# Mutational analysis of a minibinder against alkyl hydroperoxide reductase

The starting design is a 64-residue minibinder that lays its β-strands against an alkyl hydroperoxide reductase from a Gammaproteobacteria bacterium. All structures and outcomes here come from computer prediction, not from laboratory measurement.

Target sequence: MASNTLLRGTEFMNTRVIFGFIASVVCATVAQAEGRLKALEKPIPAPALHLTDLEDRLWRTEDLKGQPTIVNFWATWCVPCRQEIPSMENAYQALKGEGIQMLAISVAEEADAVERFEVDYPMSFPVLPDPEGTAGQHWPVRGLPTTFVVNAEGMIVYSVVGPREWDDAELLAQIRELKP

Starting design: MEKLYNATVYVRLPGEEEIKQYEFEGLTEEEVEELREELEGADRYMIFVYPEDDDGDNVKYYFK

Folding the sequences together gives this model.
């Protein structure tokens, strides 16, 4: 049964062999930043959130209402996640005085691992460890990084897989348009 | 008839230094379980599993 799973499709099916082929495609996508965010065909209510950030503030789903929120899912070991952190910091600095929130949820990681990572990668926006994977199981994350943009009504209106230059003027303009 | 799943896998295999990403399409439930069992031999893994015909609301993930 295990070998049948790995012998299907157009590629060589041994799990250990086929993993190498797919990895090279992933590296190419990091160099191609997209300009505009693609709107969801149907906005989705923001899923459950109940996590404490590294400054001991509790964040709940209701805290996503009243102003737009950028909700990023990442991990310390995720290379493309790390690559977008500087642009996320620049975006946060540009947006924080405008009534727009940014949260970064660390998938399946303990607070102390994230704190150690921050020594080398400072992040001024709230960072929320999710060691038990509760938000990660409710929010439809299919890969890392994934960023959801939630409007002031608490609805996800953009879902973005892969890194972006978050301080791009066109991207910031799209997010600013969500302000009430 | 039989429900199918896609999976995104991040894994560091024994003897490797970096975490690599793999994509799997059209897995049966049994094949997902077999993939998860095989991943337990890795140094580290994270896997996102979602139905092939779903708009993305039913994602489950597992990790070590």
């Amino acid at each position: 049964m295990a070998s049948n799973t790995l012998l299907r499709g157009t590629e060589f099916m041994n799990t250990r062999v086929i993993f190498g082929f797919i990895a090279s495609v992933v590296c190419a996508t990091v160099a191609q930043a997209e300009g505009r965010l693609k709107a969801l065909e149907k906005p989705i209510p923001a899923p459950a959130l109940h996590l404490t950030d590294l400054e001991d503030r509790l964040w709940r789903t209701e805290d996503l209402k009243g102003q737009p929120t950028i909700v990023n899912f990442w991990a310390t070991w995720c290379v493309p996640c790390r690559q977008e952190i500087p642009s996320m910091e620049n975006a946060y600095q540009a947006l924080k005085g405008e009534g727009i929130q940014m949260l970064a949820i660390s998938v399946a990681e303990e607070a102390d691992a994230v704190e150690r990572f921050e020594v080398d990668y400072p992040m001024s926006f709230p960072v929320l460890p999710d060691p038990e994977g509760t938000a990660g199981q409710h929010w439809p994350v299919r890969g890392l990084p994934t960023t959801f943009v939630v409007n002031a009504e608490g609805m996800i209106v953009y879902s973005v897989v892969g890194p972006r230059e978050w301080d791009d003027a066109e991207l910031l303009a799209q997010i600013r348009e969500l302000k009430p | 008839m039989e429900k199918l799943y896609n999976a995104t896998v991040y894994v560091r295999l024994p003897g490797e230094e970096e975490i690599k990403q793999y994509e799997f399409e059209g897995l049966t439930e049994e094949e997902v379980e077999e993939l998860r069992e095989e991943l337990e031999g890795a140094d580290r893994y994270m896997i996102f599993v979602y139905p092939e015909d779903d708009d993305g609301d039913n994602v489950k993930y597992y990790f070590k």

The binder's Thr8 and Tyr10 hydrogen-bond to the target backbone at Arg142 and Leu144, respectively, while its Phe48, Tyr50 and Val59 cover the target loop from Pro140 to Leu144. The target's Trp77 meets binder residues Tyr10, Ile19, Arg44 and Met46. The binder's Tyr61 and Phe63 lie over a neighboring patch that includes Val107, Ala108, Gly136 and Gln137, and its Tyr22 and Phe24 touch the target's N-terminal segment.

Each mutant is built on, and compared with, the best design so far, called the incumbent. All mutations are in the binder.

## 1. Y10I

With Y10I, the modelled interface deteriorates. Tyr10, on the binder's first strand, rests against the target's Trp77 and Gly143 and hydrogen-bonds to the backbone of Leu144. The isoleucine mutant yields no reliable binding pose, so its contacts cannot be read. Isoleucine has neither the flat ring nor the hydroxyl, and either loss could be responsible. The starting design remains the incumbent.

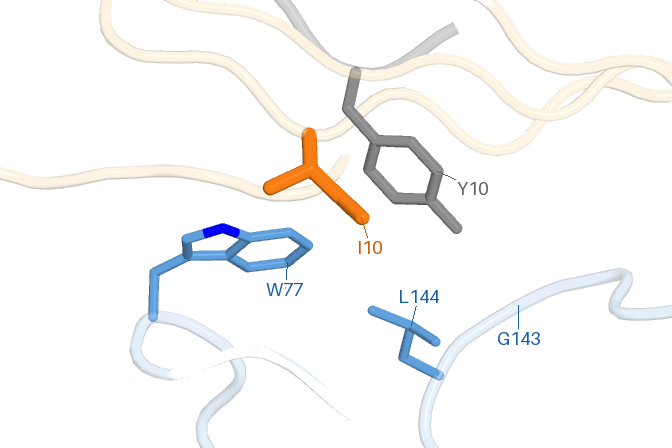
Y10I beside target residues Trp77, Gly143 and Leu144, with the old side chain gray, the new one orange and the target's residues blue. Each close-up shows one of several predicted models, with close polar atoms joined by dashes; a bond that most other predictions lack is treated as absent in the text.

## 2. I19F

Predicted affinity increases with I19F. This loop residue contacts the target's Trp77 both before and after the mutation, and the binder shifts its pose. A phenyl ring probably offers the indole a broader surface than branched isoleucine does. The mutant becomes the incumbent.

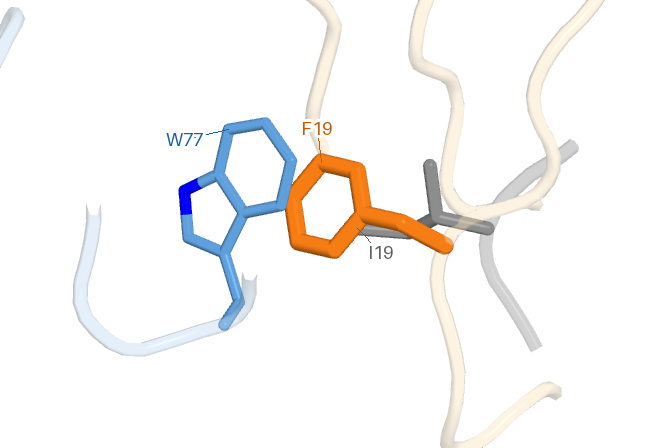
I19F shown with the target's Trp77.

## 3. E34S

E34S leaves computed binding essentially unchanged. Glu34, in the binder's helix, only grazes the target's Phe21, and serine is similarly marginal against Met13. The pose moves, and the binder's Tyr22 parts from the target's Ile18. Neither the charge nor the length of the glutamate appears to matter much, and the mutation is not kept.

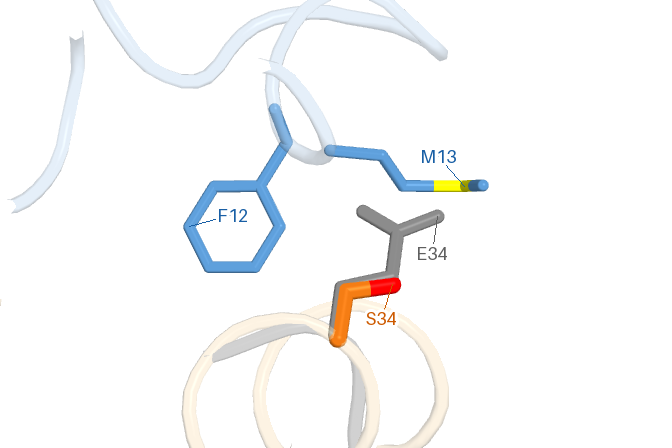
E34S near the target's Phe12 and Met13, with the old binder superimposed on the new pose.

## 4. E23F

The modelled interaction holds steady under E23F. On the second strand, Glu23 brushes the target's Ile22 and Ala28, whereas phenylalanine brushes Ser24 and finds no real packing partner. In the shifted pose, the binder's Asp57 gains contact with the target's Pro140, while its Tyr22 loses Ile18. The incumbent stays.

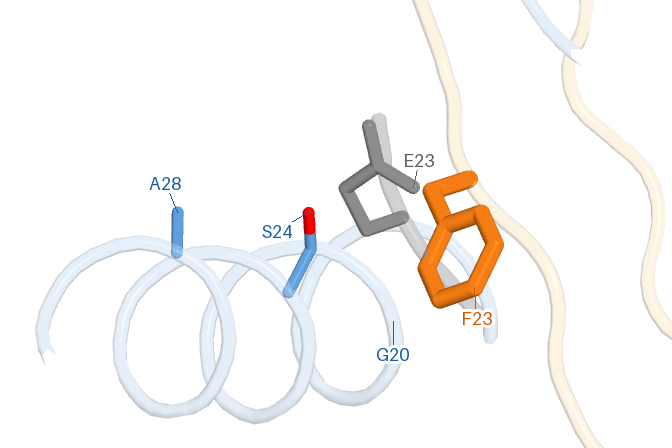
E23F with target residues Gly20, Ser24 and Ala28.

## 5. L35E

By the model, L35E is about as likely to bind as the incumbent. The helical Leu35 makes only glancing contact with the target's Phe21, as glutamate does with Phe12. The binder repositions, and its Phe24 comes away from Phe21. Tolerance of a charge in place of leucine suggests that this position contributes little to the interface. Leu35 is retained.

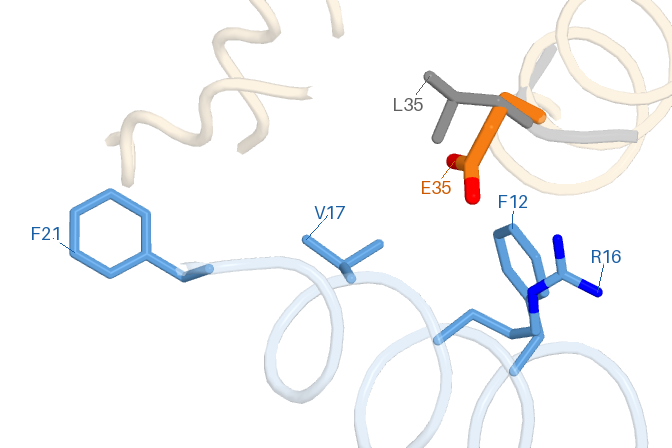
L35E with target residues Phe12, Arg16, Val17 and Phe21.

## 6. L13I

L13I has no appreciable effect on predicted affinity. Leu13, in a binder loop, sits against the target's Met13, but isoleucine holds no consistent contact. The pose also changes, separating the binder's Tyr22 from the target's Ile18. Both hydrophobic contacts seem dispensable, and the incumbent stands.

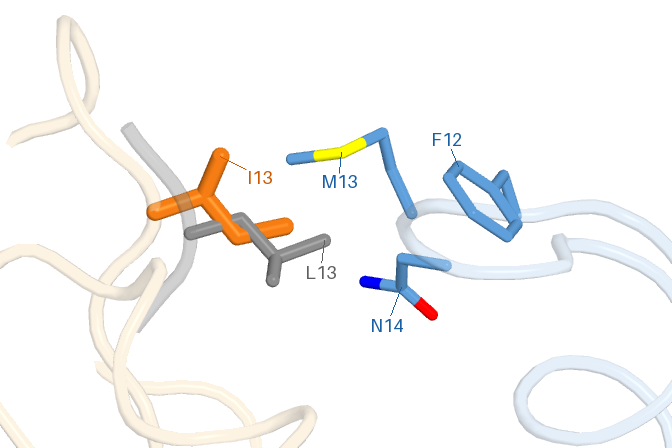
L13I with target residues Phe12, Met13 and Asn14.

## 7. E38Q

Computed binding stays level after E38Q. The helical Glu38 has no persistent partner, while glutamine settles against the target's Val17, perhaps because a neutral amide is easier to place beside a nonpolar group. The binder's Glu23 also picks up the target's Val26. These additions bring no evident benefit, and the mutation is dropped.

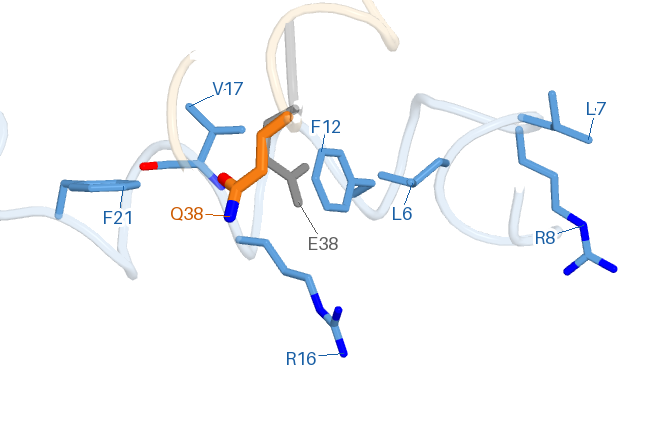
E38Q with target residues Leu6, Leu7, Arg8, Phe12, Arg16, Val17 and Phe21.

## 8. D55E

With D55E, the modelled interface is neither better nor worse. Asp55 lies in a binder loop at the fringe of the target's Arg142. A longer acid might reach toward that positive charge, but in the altered pose glutamate makes no lasting contact with the target. Asp55 stays.

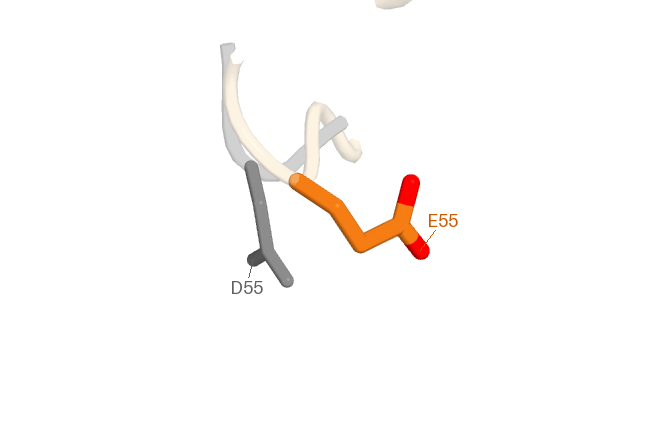
D55E, with the old binder superimposed on the new pose and no target residue near enough to draw.

## 9. E23K

The charge reversal E23K leaves predicted affinity about where it was. Lysine leans on the target's Val26, replacing the faint contacts of glutamate with Ile22 and Ala28. Elsewhere, the binder's Arg44 hydrogen-bonds to the backbone of the target's Ala108, and its Asp57 meets Pro140. Position 23 appears indifferent to charge, and the incumbent is unchanged.

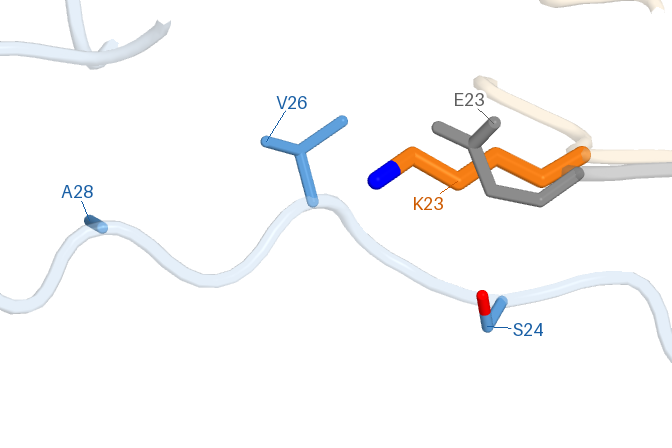
E23K with target residues Ser24, Val26 and Ala28.

## 10. F24Y and Y50W

When F24Y and Y50W are made together, the modelled interaction gets stronger. On the second strand, Phe24 lies against the target's Phe21, whereas tyrosine only skims Phe12, Met13 and Val17. On the third strand, tryptophan keeps the contact that Tyr50 makes with the target's Arg142. As the pose adjusts, the binder's Arg44 gains a hydrogen bond to the backbone of Ala108, and its Phe48 loses Leu144.

A larger aromatic face may suit the arginine, whose flat, charged end stacks well on indole rings. Neither mutation is tested alone, however, so the gain belongs to the pair. Both pass into the new incumbent.

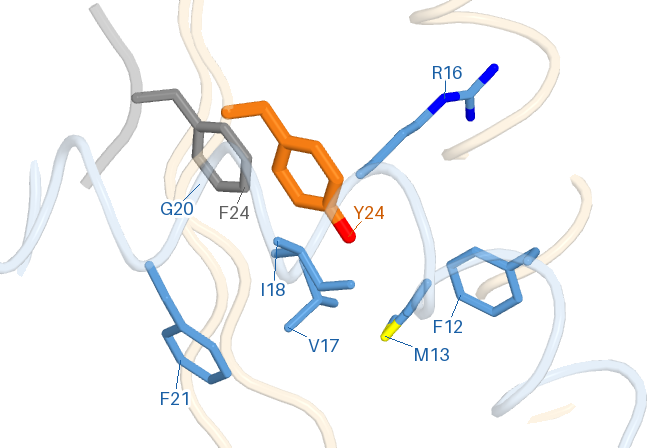
F24Y with target residues Phe12, Met13, Arg16, Val17, Ile18, Gly20 and Phe21.

## 11. Y61H

Y61H makes little difference to computed binding. Tyr61, on the fourth strand, covers the target's Val107, Gly136 and Gln137 and shares a backbone hydrogen bond with Gln137. The smaller, more polar histidine keeps that bond but packs only against Gly136.

The binder also moves. Its Tyr22 and Tyr24 reach the target's Gly9 and its Glu34 hydrogen-bonds to Thr5, while Tyr22 leaves Met13 and Arg44 loses its bond to Ala108. These gains and losses may offset each other. The mutation is not adopted.

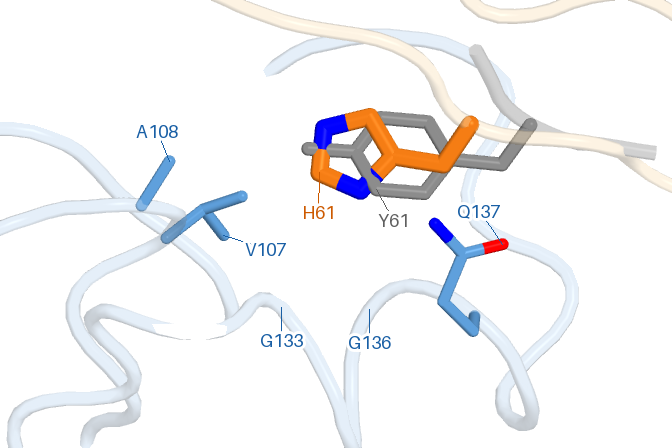
Y61H with target residues Val107, Ala108, Gly133, Gly136 and Gln137.

## 12. E23F on the updated incumbent

Repeated on the current incumbent, E23F again leaves the modelled interaction much the same. Here Glu23 just reaches the target's Phe21, while phenylalanine does pack against Ile18. The pose changes, and the binder's Tyr22 loses the target's Met13. Even with a hydrophobic partner, the ring offers no net advantage, so Glu23 remains.

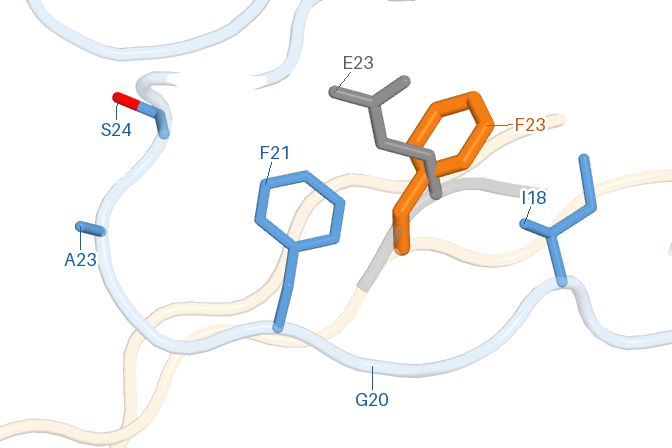
E23F with target residues Ile18, Gly20, Phe21, Ala23 and Ser24.

## 13. M46L

The M46L mutant is, by the model, no more or less likely to bind. Methionine and leucine at this third-strand position both contact the target's Trp77 and Val107, suggesting that either mid-sized nonpolar side chain serves. In the new pose, the binder's Tyr22 trades the target's Met13 for Gly9, while its Leu35 and Glu38 meet Leu6 and Ser3, respectively. Met46 is kept.

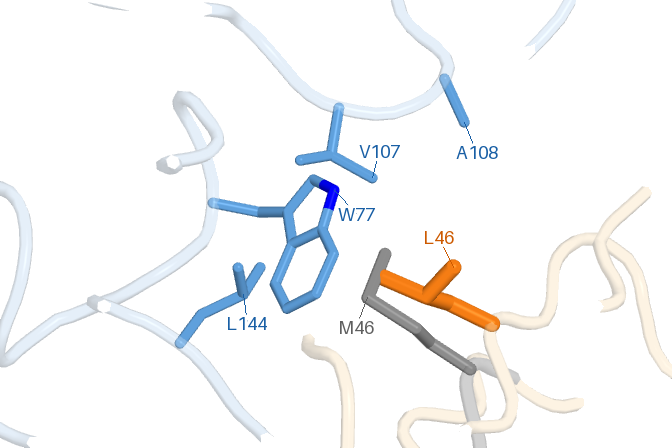
M46L with target residues Trp77, Val107, Ala108 and Leu144.

## 14. Q21T

Predicted affinity is effectively flat with Q21T. Gln21, on the second strand, has only a fleeting contact with the target's Phe21, and the shorter threonine has no regular partner. There is apparently little to lose here, and the incumbent holds.

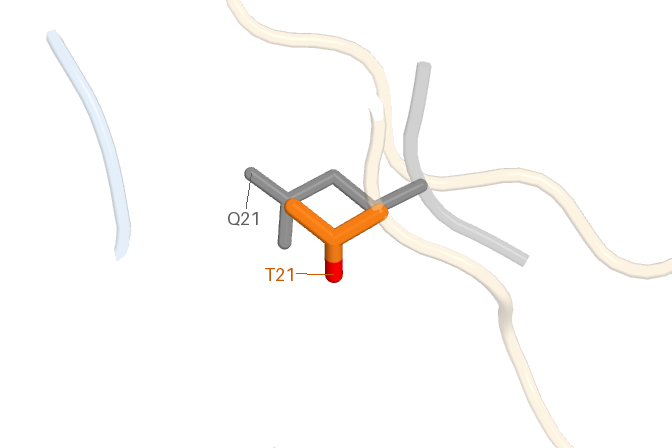
Q21T, with no target residue near enough to draw.

## 15. Y61F

The modelled interface improves with Y61F. Phenylalanine preserves the packing of tyrosine against the target's Val107, Gly136 and Gln137, although the backbone hydrogen bond with Gln137 is no longer seen. The pose shifts, bringing the binder's Tyr10 against the target's Leu144 and taking its Tyr22 off Met13.

The patch may prefer a fully nonpolar ring. That would fit histidine, which keeps the hydrogen bond but covers less surface and gives no gain. The closer seating of Tyr10 could also contribute. This mutant becomes the incumbent.

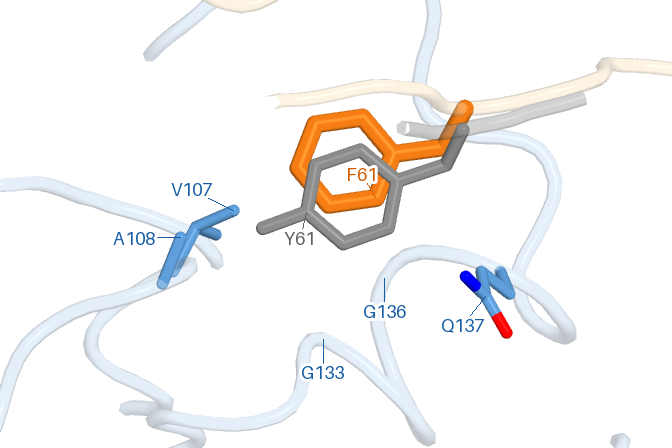
Y61F with target residues Val107, Ala108, Gly133, Gly136 and Gln137.

## The final design

The best design overall carries I19F, F24Y, Y50W and Y61F. Its computed binding is far better than that of the starting design, and its interface is predicted with confidence.

Final design: MEKLYNATVYVRLPGEEEFKQYEYEGLTEEEVEELREELEGADRYMIFVWPEDDDGDNVKFYFK

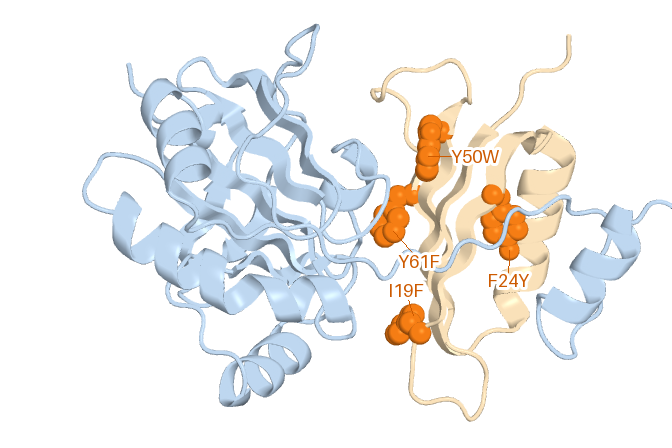
The whole final complex, with the target pale blue, the binder pale orange and the side chains that differ from the start as orange spheres.

## What this target wants from a binder

The predictions favor a largely aromatic face covering the target's Trp77, its Pro140–Leu144 loop and the patch around Val107. At Trp77, they favor tyrosine at binder position 10, which also hydrogen-bonds to the Leu144 backbone, along with phenylalanine at 19 and methionine or leucine at 46. Over Val107, Gly136 and Gln137, phenylalanine at 61 is preferred to tyrosine or histidine. Trp50 lies against Arg142, although its benefit is seen only together with Tyr24.

Several unmutated binder residues complete the modelled interface, so their requirements are untested. Thr8 and Asp54 hydrogen-bond with Arg142, Phe48 spans Val141 to Gly143, Val59 meets Pro140, and Phe63 covers Ala108, Glu132 and Gly133.

The predictions argue against replacing Tyr10 with a branched aliphatic residue such as isoleucine. They also give little reason to pursue the target's N-terminal segment, where contacts vary from pose to pose and none features in the final interface. The substitutions tried at binder positions 13, 21, 23, 34, 35 and 38, which face that segment, all leave computed binding about the same.